The target is a rhodanese-like domain-containing protein from Saprospirales.

Target sequence: MANKAEQCPVSRWQLLKGLLNNLSPEAFRQVIATQPGITVIDVRTAEEFAANHIDGAINIDYLALDFLDCIEKLDPQRTYLVYCRSGRRSVRAATLMRNGGFKAVYHLDGGYANWDGEIPLSS

Starting nanobody, numbered sequentially: QVQLVESGGGLVQAGGSLRLSCAASGYTLDNYVVGWFRQAPGKEREGVAAMVTPFDLPLYADSVKGRFTISRDKGKNTVYLQMDSLKPEDTATYYCAAGGWDDVDDDFEHWGQGTQVTVSS

Co-folded model of the target and the binder:
């Protein structure tokens, strides 16, 4: 009786994701194509980024000690598209950016792993 | 004796208001994601709102933005969900849950038992 909640499959990541601004890969591409000056942030590691990434993205590693310092250099009034491999890091990064006063932050639903049907590597 | 306890549910007419409470005992909610979920009969449980307590940052589902407000009373170790302009579609059992903001494990480690909200037309 007291543990009806034990049947819920929703994680903290899924809760935060569901409450953020999410874009499908199709919508992400539409925004990039229609707003050519838009900033796309890859919050994966430098190694992951070097192996492959969305063309034109900049790398700000969420796990790096200087992550917040790098984010603080950005103009919070601009629109940002944010992604990682599967969405977990980018959901947390987007949450921190929202807390930092960023007005428009959009997360890639499913991460780079679902980008153009590309088969996920260990990145 | 670590617990989350919801309260404040009830029967209300459409357009009315209710305030749900999610009180924690046995620990402080200082570095947590505190989520509110709801589940109507025959439907999947859905996230409604969250409070990211280290930042006092509220987040809301699109279906409740502008009508629901999540807030926190640190002294009472309680998170509230103020629900205004209630609709029959908001009828559900509401659950709160808490999990560490930066825990490696993404599961919520604490769940309440639920409180029923019924909105009549």
């Amino acid at each position: 009786m007291a543990n009806k909640a034990e049947q819920c499959p929703v994680s903290r990541w899924q809760l935060l994701k569901g409450l953020l601004n999410n874009l499908s890969p199709e919508a992400f591409r539409q925004v990039i194509a229609t707003q050519p000056g838009i900033t796309v942030i890859d919050v994966r590691t430098a190694e992951e980024f070097a192996a492959n990434h969305i063309d034109g993205a900049i790398n700000i590693d969420y796990l790096a000690l200087d992550f917040l310092d790098c984010i603080e250099k950005l103009d919070p009034q601009r629109t940002y598209l944010v992604y990682c491999r599967s969405g977990r890091r980018s959901v947390r990064a987007a949450t921190l950016m929202r807390n930092g006063g960023f007005k428009a932050v959009y997360h890639l639903d499913g991460g780079y792993a679902n980008w153009d049907g590309e088969i996920p590597l260990s990145s | 004796q670590v617990q989350l306890v919801e309260s404040g549910g009830g029967l209300v007419q459409a357009g009315g208001s209710l305030r749900l409470s999610c009180a924690a005992s046995g620990y402080t909610l200082d570095n947590y994601v505190v989520g509110w979920f709801r589940q109507a009969p025959g439907k999947e449980r859905e996230g409604v709102a969250a409070m990211v307590t280290p930042f006092d940052l509220p987040l809301y589902a699109d279906s409740v933005k502008g009508r629901f407000t999540i807030s926190r009373d640190k002294g009472k170790n309680t998170v509230y969900l103020q629900m205004d302009s209630l609709k029959p579609e908001d009828t559900a059992t509401y659950y709160c849950a808490a999990g560490g903001w930066d825990d490696v494990d993404d599961d919520f480690e604490h769940w309440g038992q639920g409180t029923q909200v019924t909105v009549s037309s």

All structures and binding effects described here are computed, and none of the nanobodies has been made or assayed.

The starting nanobody serves as the first template, and D107L in its CDR3 leaves predicted affinity essentially unchanged. Position 107 hydrogen-bonds to target R12 through its backbone, which leucine can do as well as aspartate. The substitution is not kept.

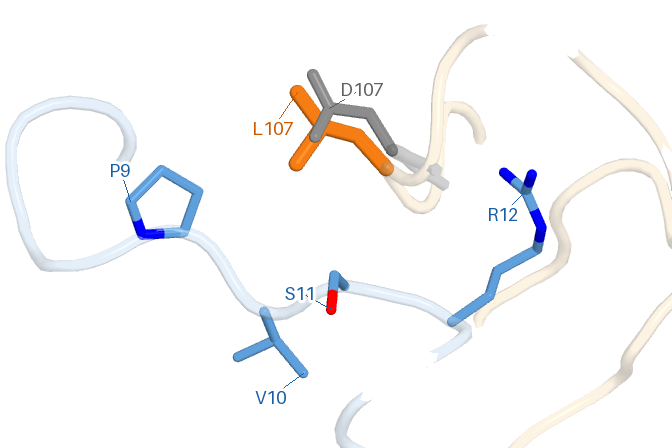
D107L beside target P9, V10, S11 and R12, with the old side chain in gray, the new one in orange and target residues in blue. The close-ups each come from a single predicted structure, whose polar contacts are dashed; the text counts only contacts that most of the models share.

The variant combining V52T in CDR2 with D106Y in CDR3 is predicted to bind more weakly and has no reliable pose. V52 only grazes the target, whereas D106 forms salt bridges with target R12, R88 and R92. Tyrosine cannot pair with these positive charges, a plausible cost, although the two substitutions are not separated.

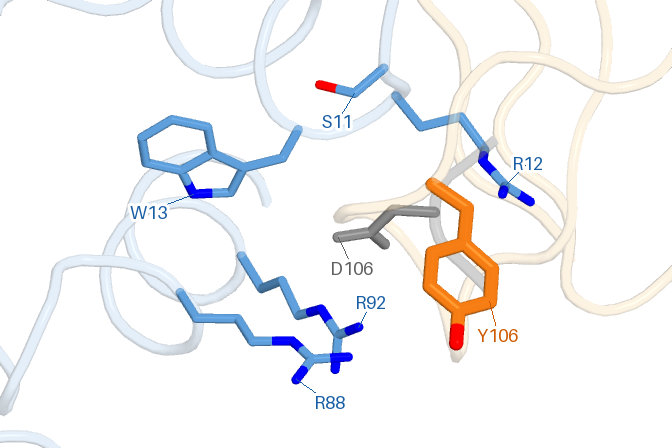
D106Y with target S11, R12, W13, R88 and R92.

D56G in CDR2 lowers predicted affinity and leaves the binding mode uncertain. D56 has no steady contact with the target, so contacts do not explain the result. Glycine may make the loop too flexible.

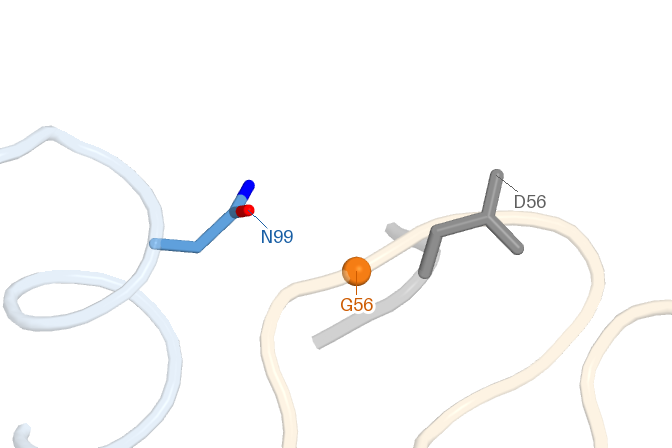
D56G near target N99, with the variant laid onto the template's pose.

With L57I and L59M, both in CDR2, the nanobody is predicted to bind more tightly. Isoleucine retains the contact with target N99 and adds T95. Where leucine 59 met only target L19, the longer, flexible methionine reaches L16, L19, L20 and T95. Fuller coverage of this largely hydrophobic surface probably accounts for the pair's gain, and the variant becomes the template.

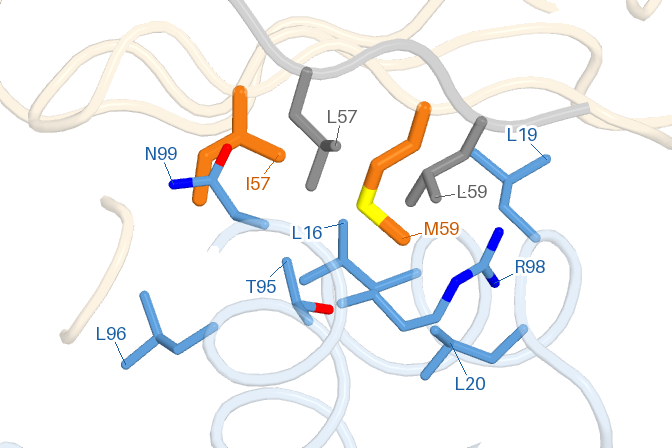
L57I and L59M with target L16, L19, L20, T95 and N99.

G99W and V104W in CDR3 together give a far poorer predicted binder, with no dependable pose. In the template, G99 lies at the edge of target R12 and the backbone of V104 hydrogen-bonds to target R88. Two bulky indole rings may not fit where such small residues sat.

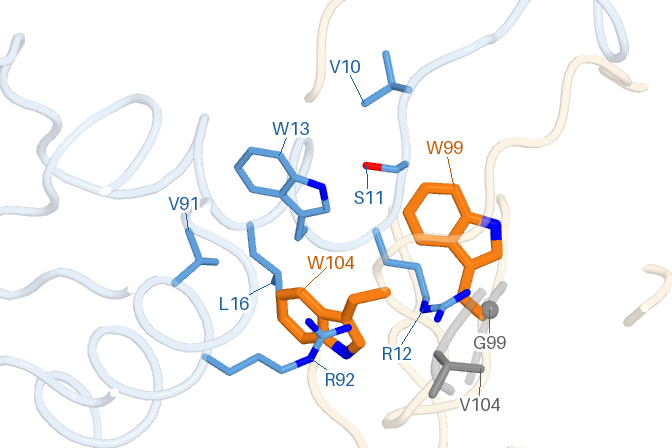
G99W and V104W near target R12, W13 and R92, with the variant laid onto the template's pose.

Predicted binding is much weaker for the CDR3 pair V104T and F108I, and the complex cannot be modelled confidently. Threonine could in principle preserve the backbone bond from position 104 to target R88. F108, however, lies against target V10, S11, R12 and L15, a span that isoleucine may be too small to cover.

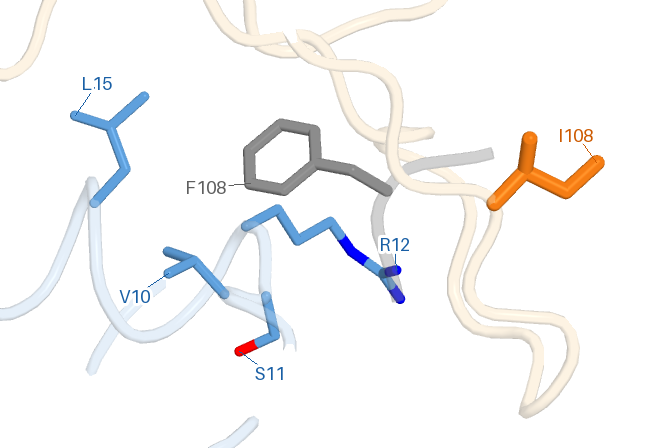
F108I with target V10, S11, R12 and L15.

F55W in CDR2 with F108V in CDR3 sharply reduces predicted affinity, again without a trustworthy pose. The ring resting on target L96 is enlarged, and the one covering target V10, S11, R12 and L15 is removed. Either change could spoil the fit.

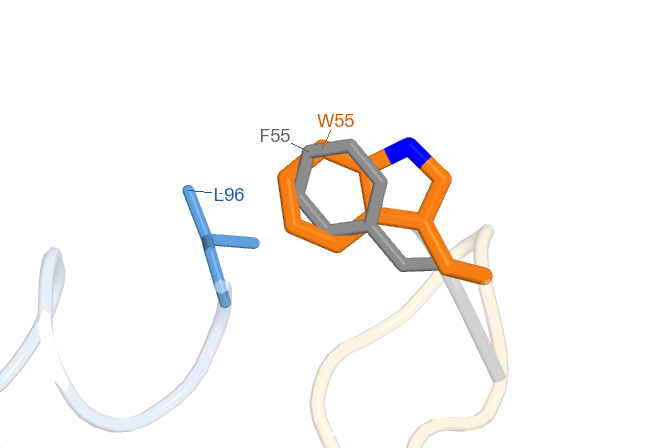
F55W near target L96, with the variant laid onto the template's pose.

V33I in CDR1 makes a better predicted binder and is carried into the template. Isoleucine contacts target R12 and L16, as valine did, and its extra carbon may fill the space more completely. Elsewhere in the nanobody, framework W111 gains contact with target V10, while W101 loses target L16.

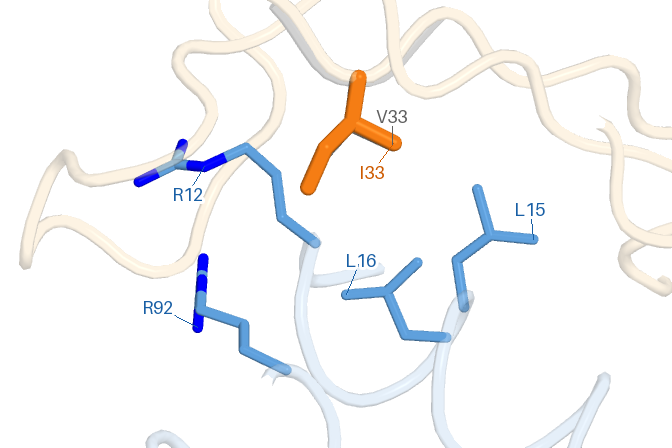
V33I with target R12, L15, L16 and R92.

The variant carrying M59Y in CDR2 and F108I in CDR3 is predicted to bind far more weakly, and its placement is unresolved. A rigid tyrosine may not settle among target L16, L19, L20 and T95 as methionine does. The ring at 108 is also missing again, so the loss cannot be assigned to tyrosine.

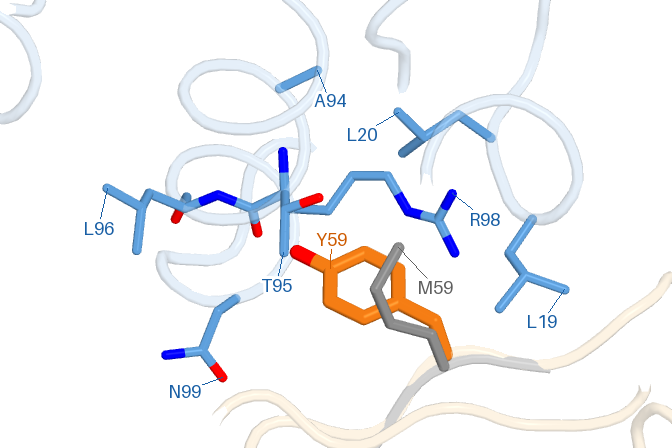
M59Y near target L19, L20, T95 and N99, with the variant laid onto the template's pose.

Predicted affinity is much lower with I57V in CDR2 and D103E in CDR3, for which no reliable pose emerges. Valine shortens the side chain that meets target T95 and N99. Glutamate keeps the charge of D103, but its extra length could disturb that residue's salt bridge and backbone hydrogen bond to target R12.

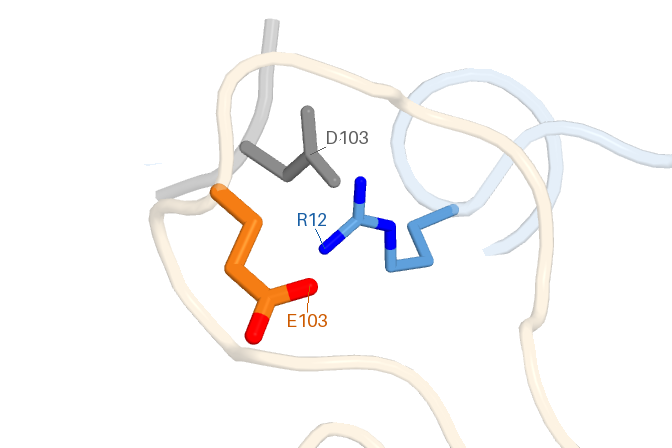
D103E with target R12.

F55V in CDR2 and D106S in CDR3 yield a far poorer predicted binder. Valine loses the contact with target L96 and only brushes N99. Serine hydrogen-bonds to target R12 through its backbone, but gives up the aspartate's salt bridge to R88 and its packing against S11, W13 and R88. New contacts between nanobody V104 and target W13 apparently do not compensate.

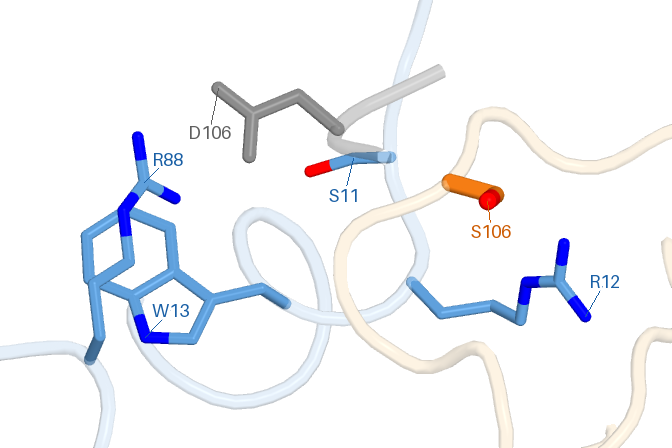
D106S with target S11, R12, W13 and R88.

For F55Y in CDR2 with W101N in CDR3, predicted binding is far weaker and the pose is uncertain. Tyrosine adds a hydroxyl to the ring beside hydrophobic target L96. Asparagine removes the broad indole that lies against target R92, a favorable type of partner for arginine. Both may contribute.

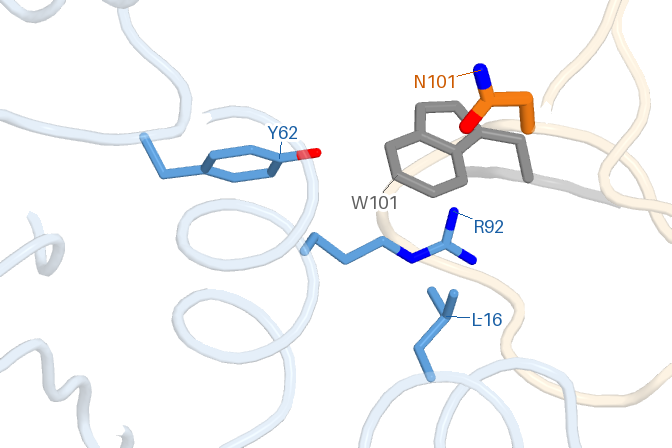
W101N with target L16, Y62 and R92.

G100E and V104I, both in CDR3, raise predicted affinity, and both enter the template. Isoleucine packs against target R88, whereas valine only grazed R12 in the preceding template. Glutamate retains glycine's backbone hydrogen bond to target R12 and forms no salt bridge, though its charge may suit this arginine-rich surface. Nanobody D106 gains a backbone bond to target R12 and loses its salt bridge to R88. The share due to each substitution is unknown.

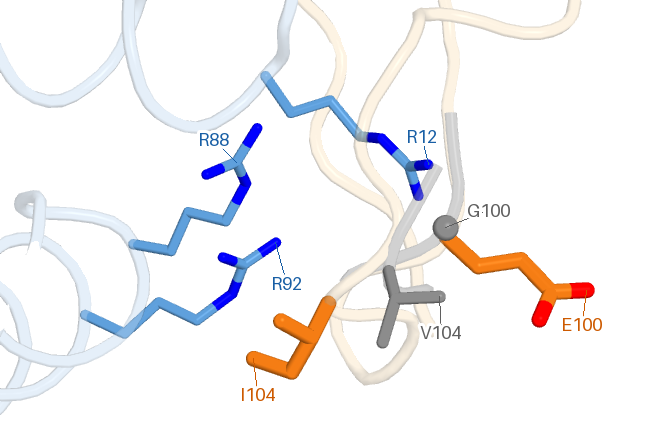
G100E and V104I with target R12, R88 and R92.

I57L in CDR2 combined with G99I in CDR3 is predicted to bind much more weakly. Leucine keeps target N99 but loses T95. Isoleucine 99 makes closer contact with target R12 than glycine did, yet nanobody D106 and D107 each lose a backbone bond to that arginine, possibly through crowding.

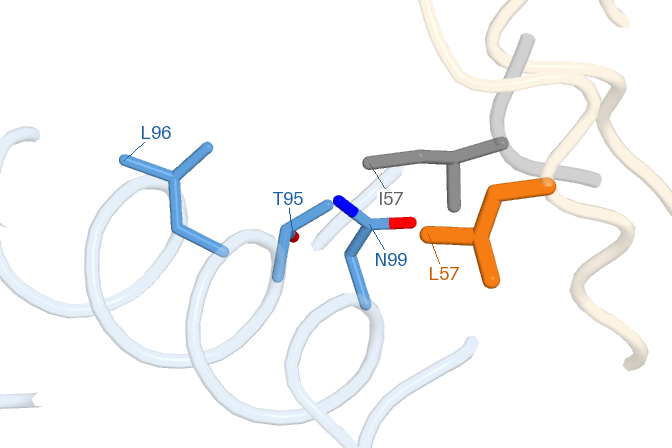
I57L with target T95, L96 and N99.

On its own, F55R in CDR2 greatly weakens predicted binding and leaves no dependable pose. A charged, flexible side chain replaces the ring on target L96, presumably a poor match for a leucine. This result isolates a preference at position 55 that the paired variants could only suggest.

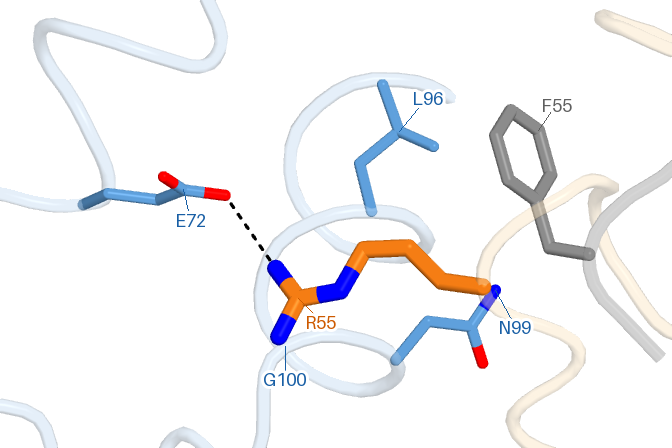
F55R with target E72, L96, N99 and G100.

D107L in CDR3, applied to the current template, lowers predicted affinity. Leucine preserves the backbone bond to target R12 and adds contacts with P9 and S11, so contacts do not explain the decline. Since the same substitution was neutral in the starting nanobody, its effect appears to depend on the surrounding sequence.

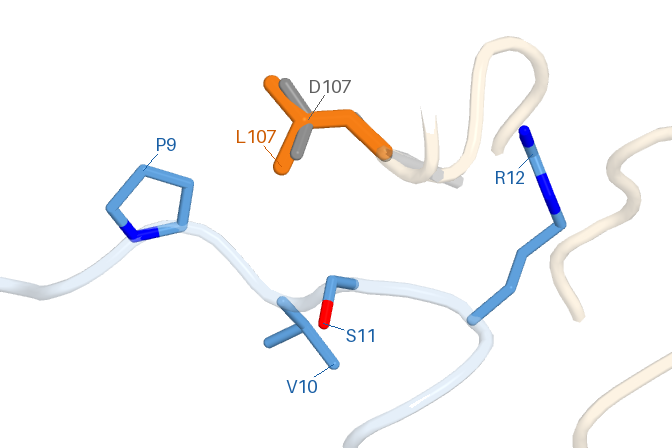
D107L with target P9, V10, S11 and R12.

Reverting two positions, I57L in CDR2 and E100G in CDR3, produces a much poorer predicted binder. Leucine again fails to reach target T95. Glycine keeps the backbone bond to target R12, but nanobody D107 loses its own. The recurring loss of T95 suggests that isoleucine's branching suits position 57, although the missing glutamate may also matter.

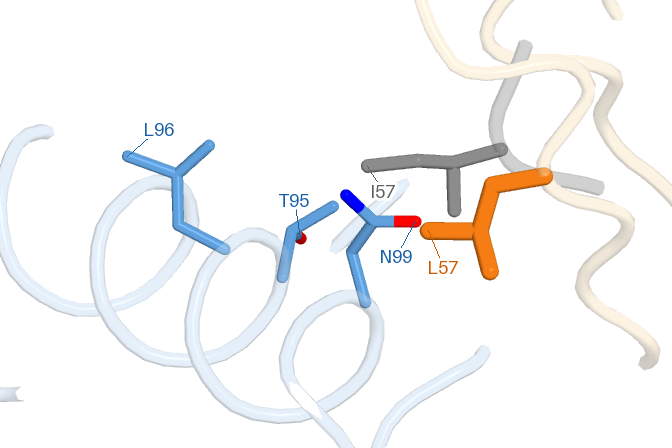
I57L with target T95, L96 and N99.

With I57V in CDR2 and D103I in CDR3, predicted affinity is far lower and the binding mode is unresolved. The side chain facing target T95 and N99 is shortened, and isoleucine cannot form the salt bridge that D103 makes with target R12. Either could be responsible.

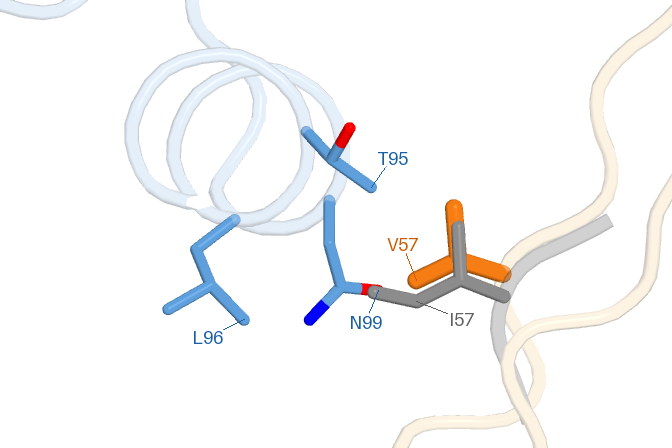
I57V with target T95, L96 and N99.

The best design overall carries V33I, L57I, L59M, G100E and V104I. It is predicted to bind far more tightly than the starting nanobody, and its modelled interface is moderately confident.

Final sequence: QVQLVESGGGLVQAGGSLRLSCAASGYTLDNYIVGWFRQAPGKEREGVAAMVTPFDIPMYADSVKGRFTISRDKGKNTVYLQMDSLKPEDTATYYCAAGEWDDIDDDFEHWGQGTQVTVSS

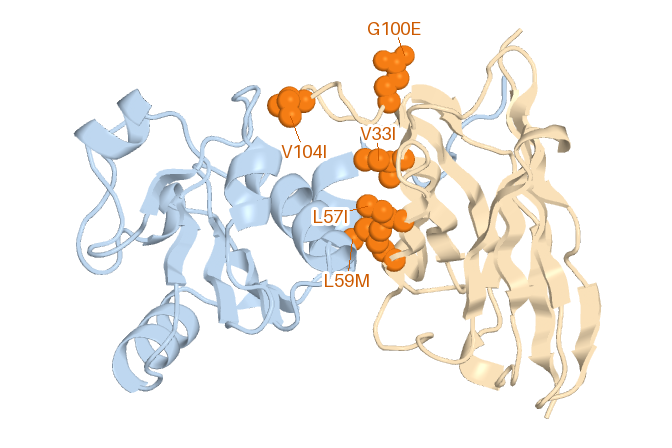
The whole final complex, with the target in pale blue, the nanobody in pale orange and the side chains that differ from the start as orange spheres.

The predictions favor a binder that surrounds target R12 with an acidic CDR3. Nanobody D103 and D106 form salt bridges to it, D106 also pairs with target R92, and backbone groups at 100, 105, 106 and 107 add hydrogen bonds to R12. Nanobody W101 and I104 cover target R92 and R88, respectively.

The neighboring, mostly helical surface favors hydrophobic side chains of particular shapes. These are isoleucine at 33 for target R12 and L16, phenylalanine at 55 for L96, isoleucine at 57 for T95 and N99, and methionine at 59 for L16, L19, L20 and T95. Phenylalanine at 108 covers target V10 to R12 and L15, supported by framework F37 and W111.

The clearest changes to avoid are arginine at 55, glycine at 56 and, in the improved background, leucine at 107. Evidence from paired substitutions also argues against shrinking W101 or F108, replacing D103 or D106, enlarging G99, or placing leucine or valine at 57. Gains in predicted affinity come mostly with modest changes in hydrophobic side chains that leave the aromatic residues and CDR3 aspartates in place.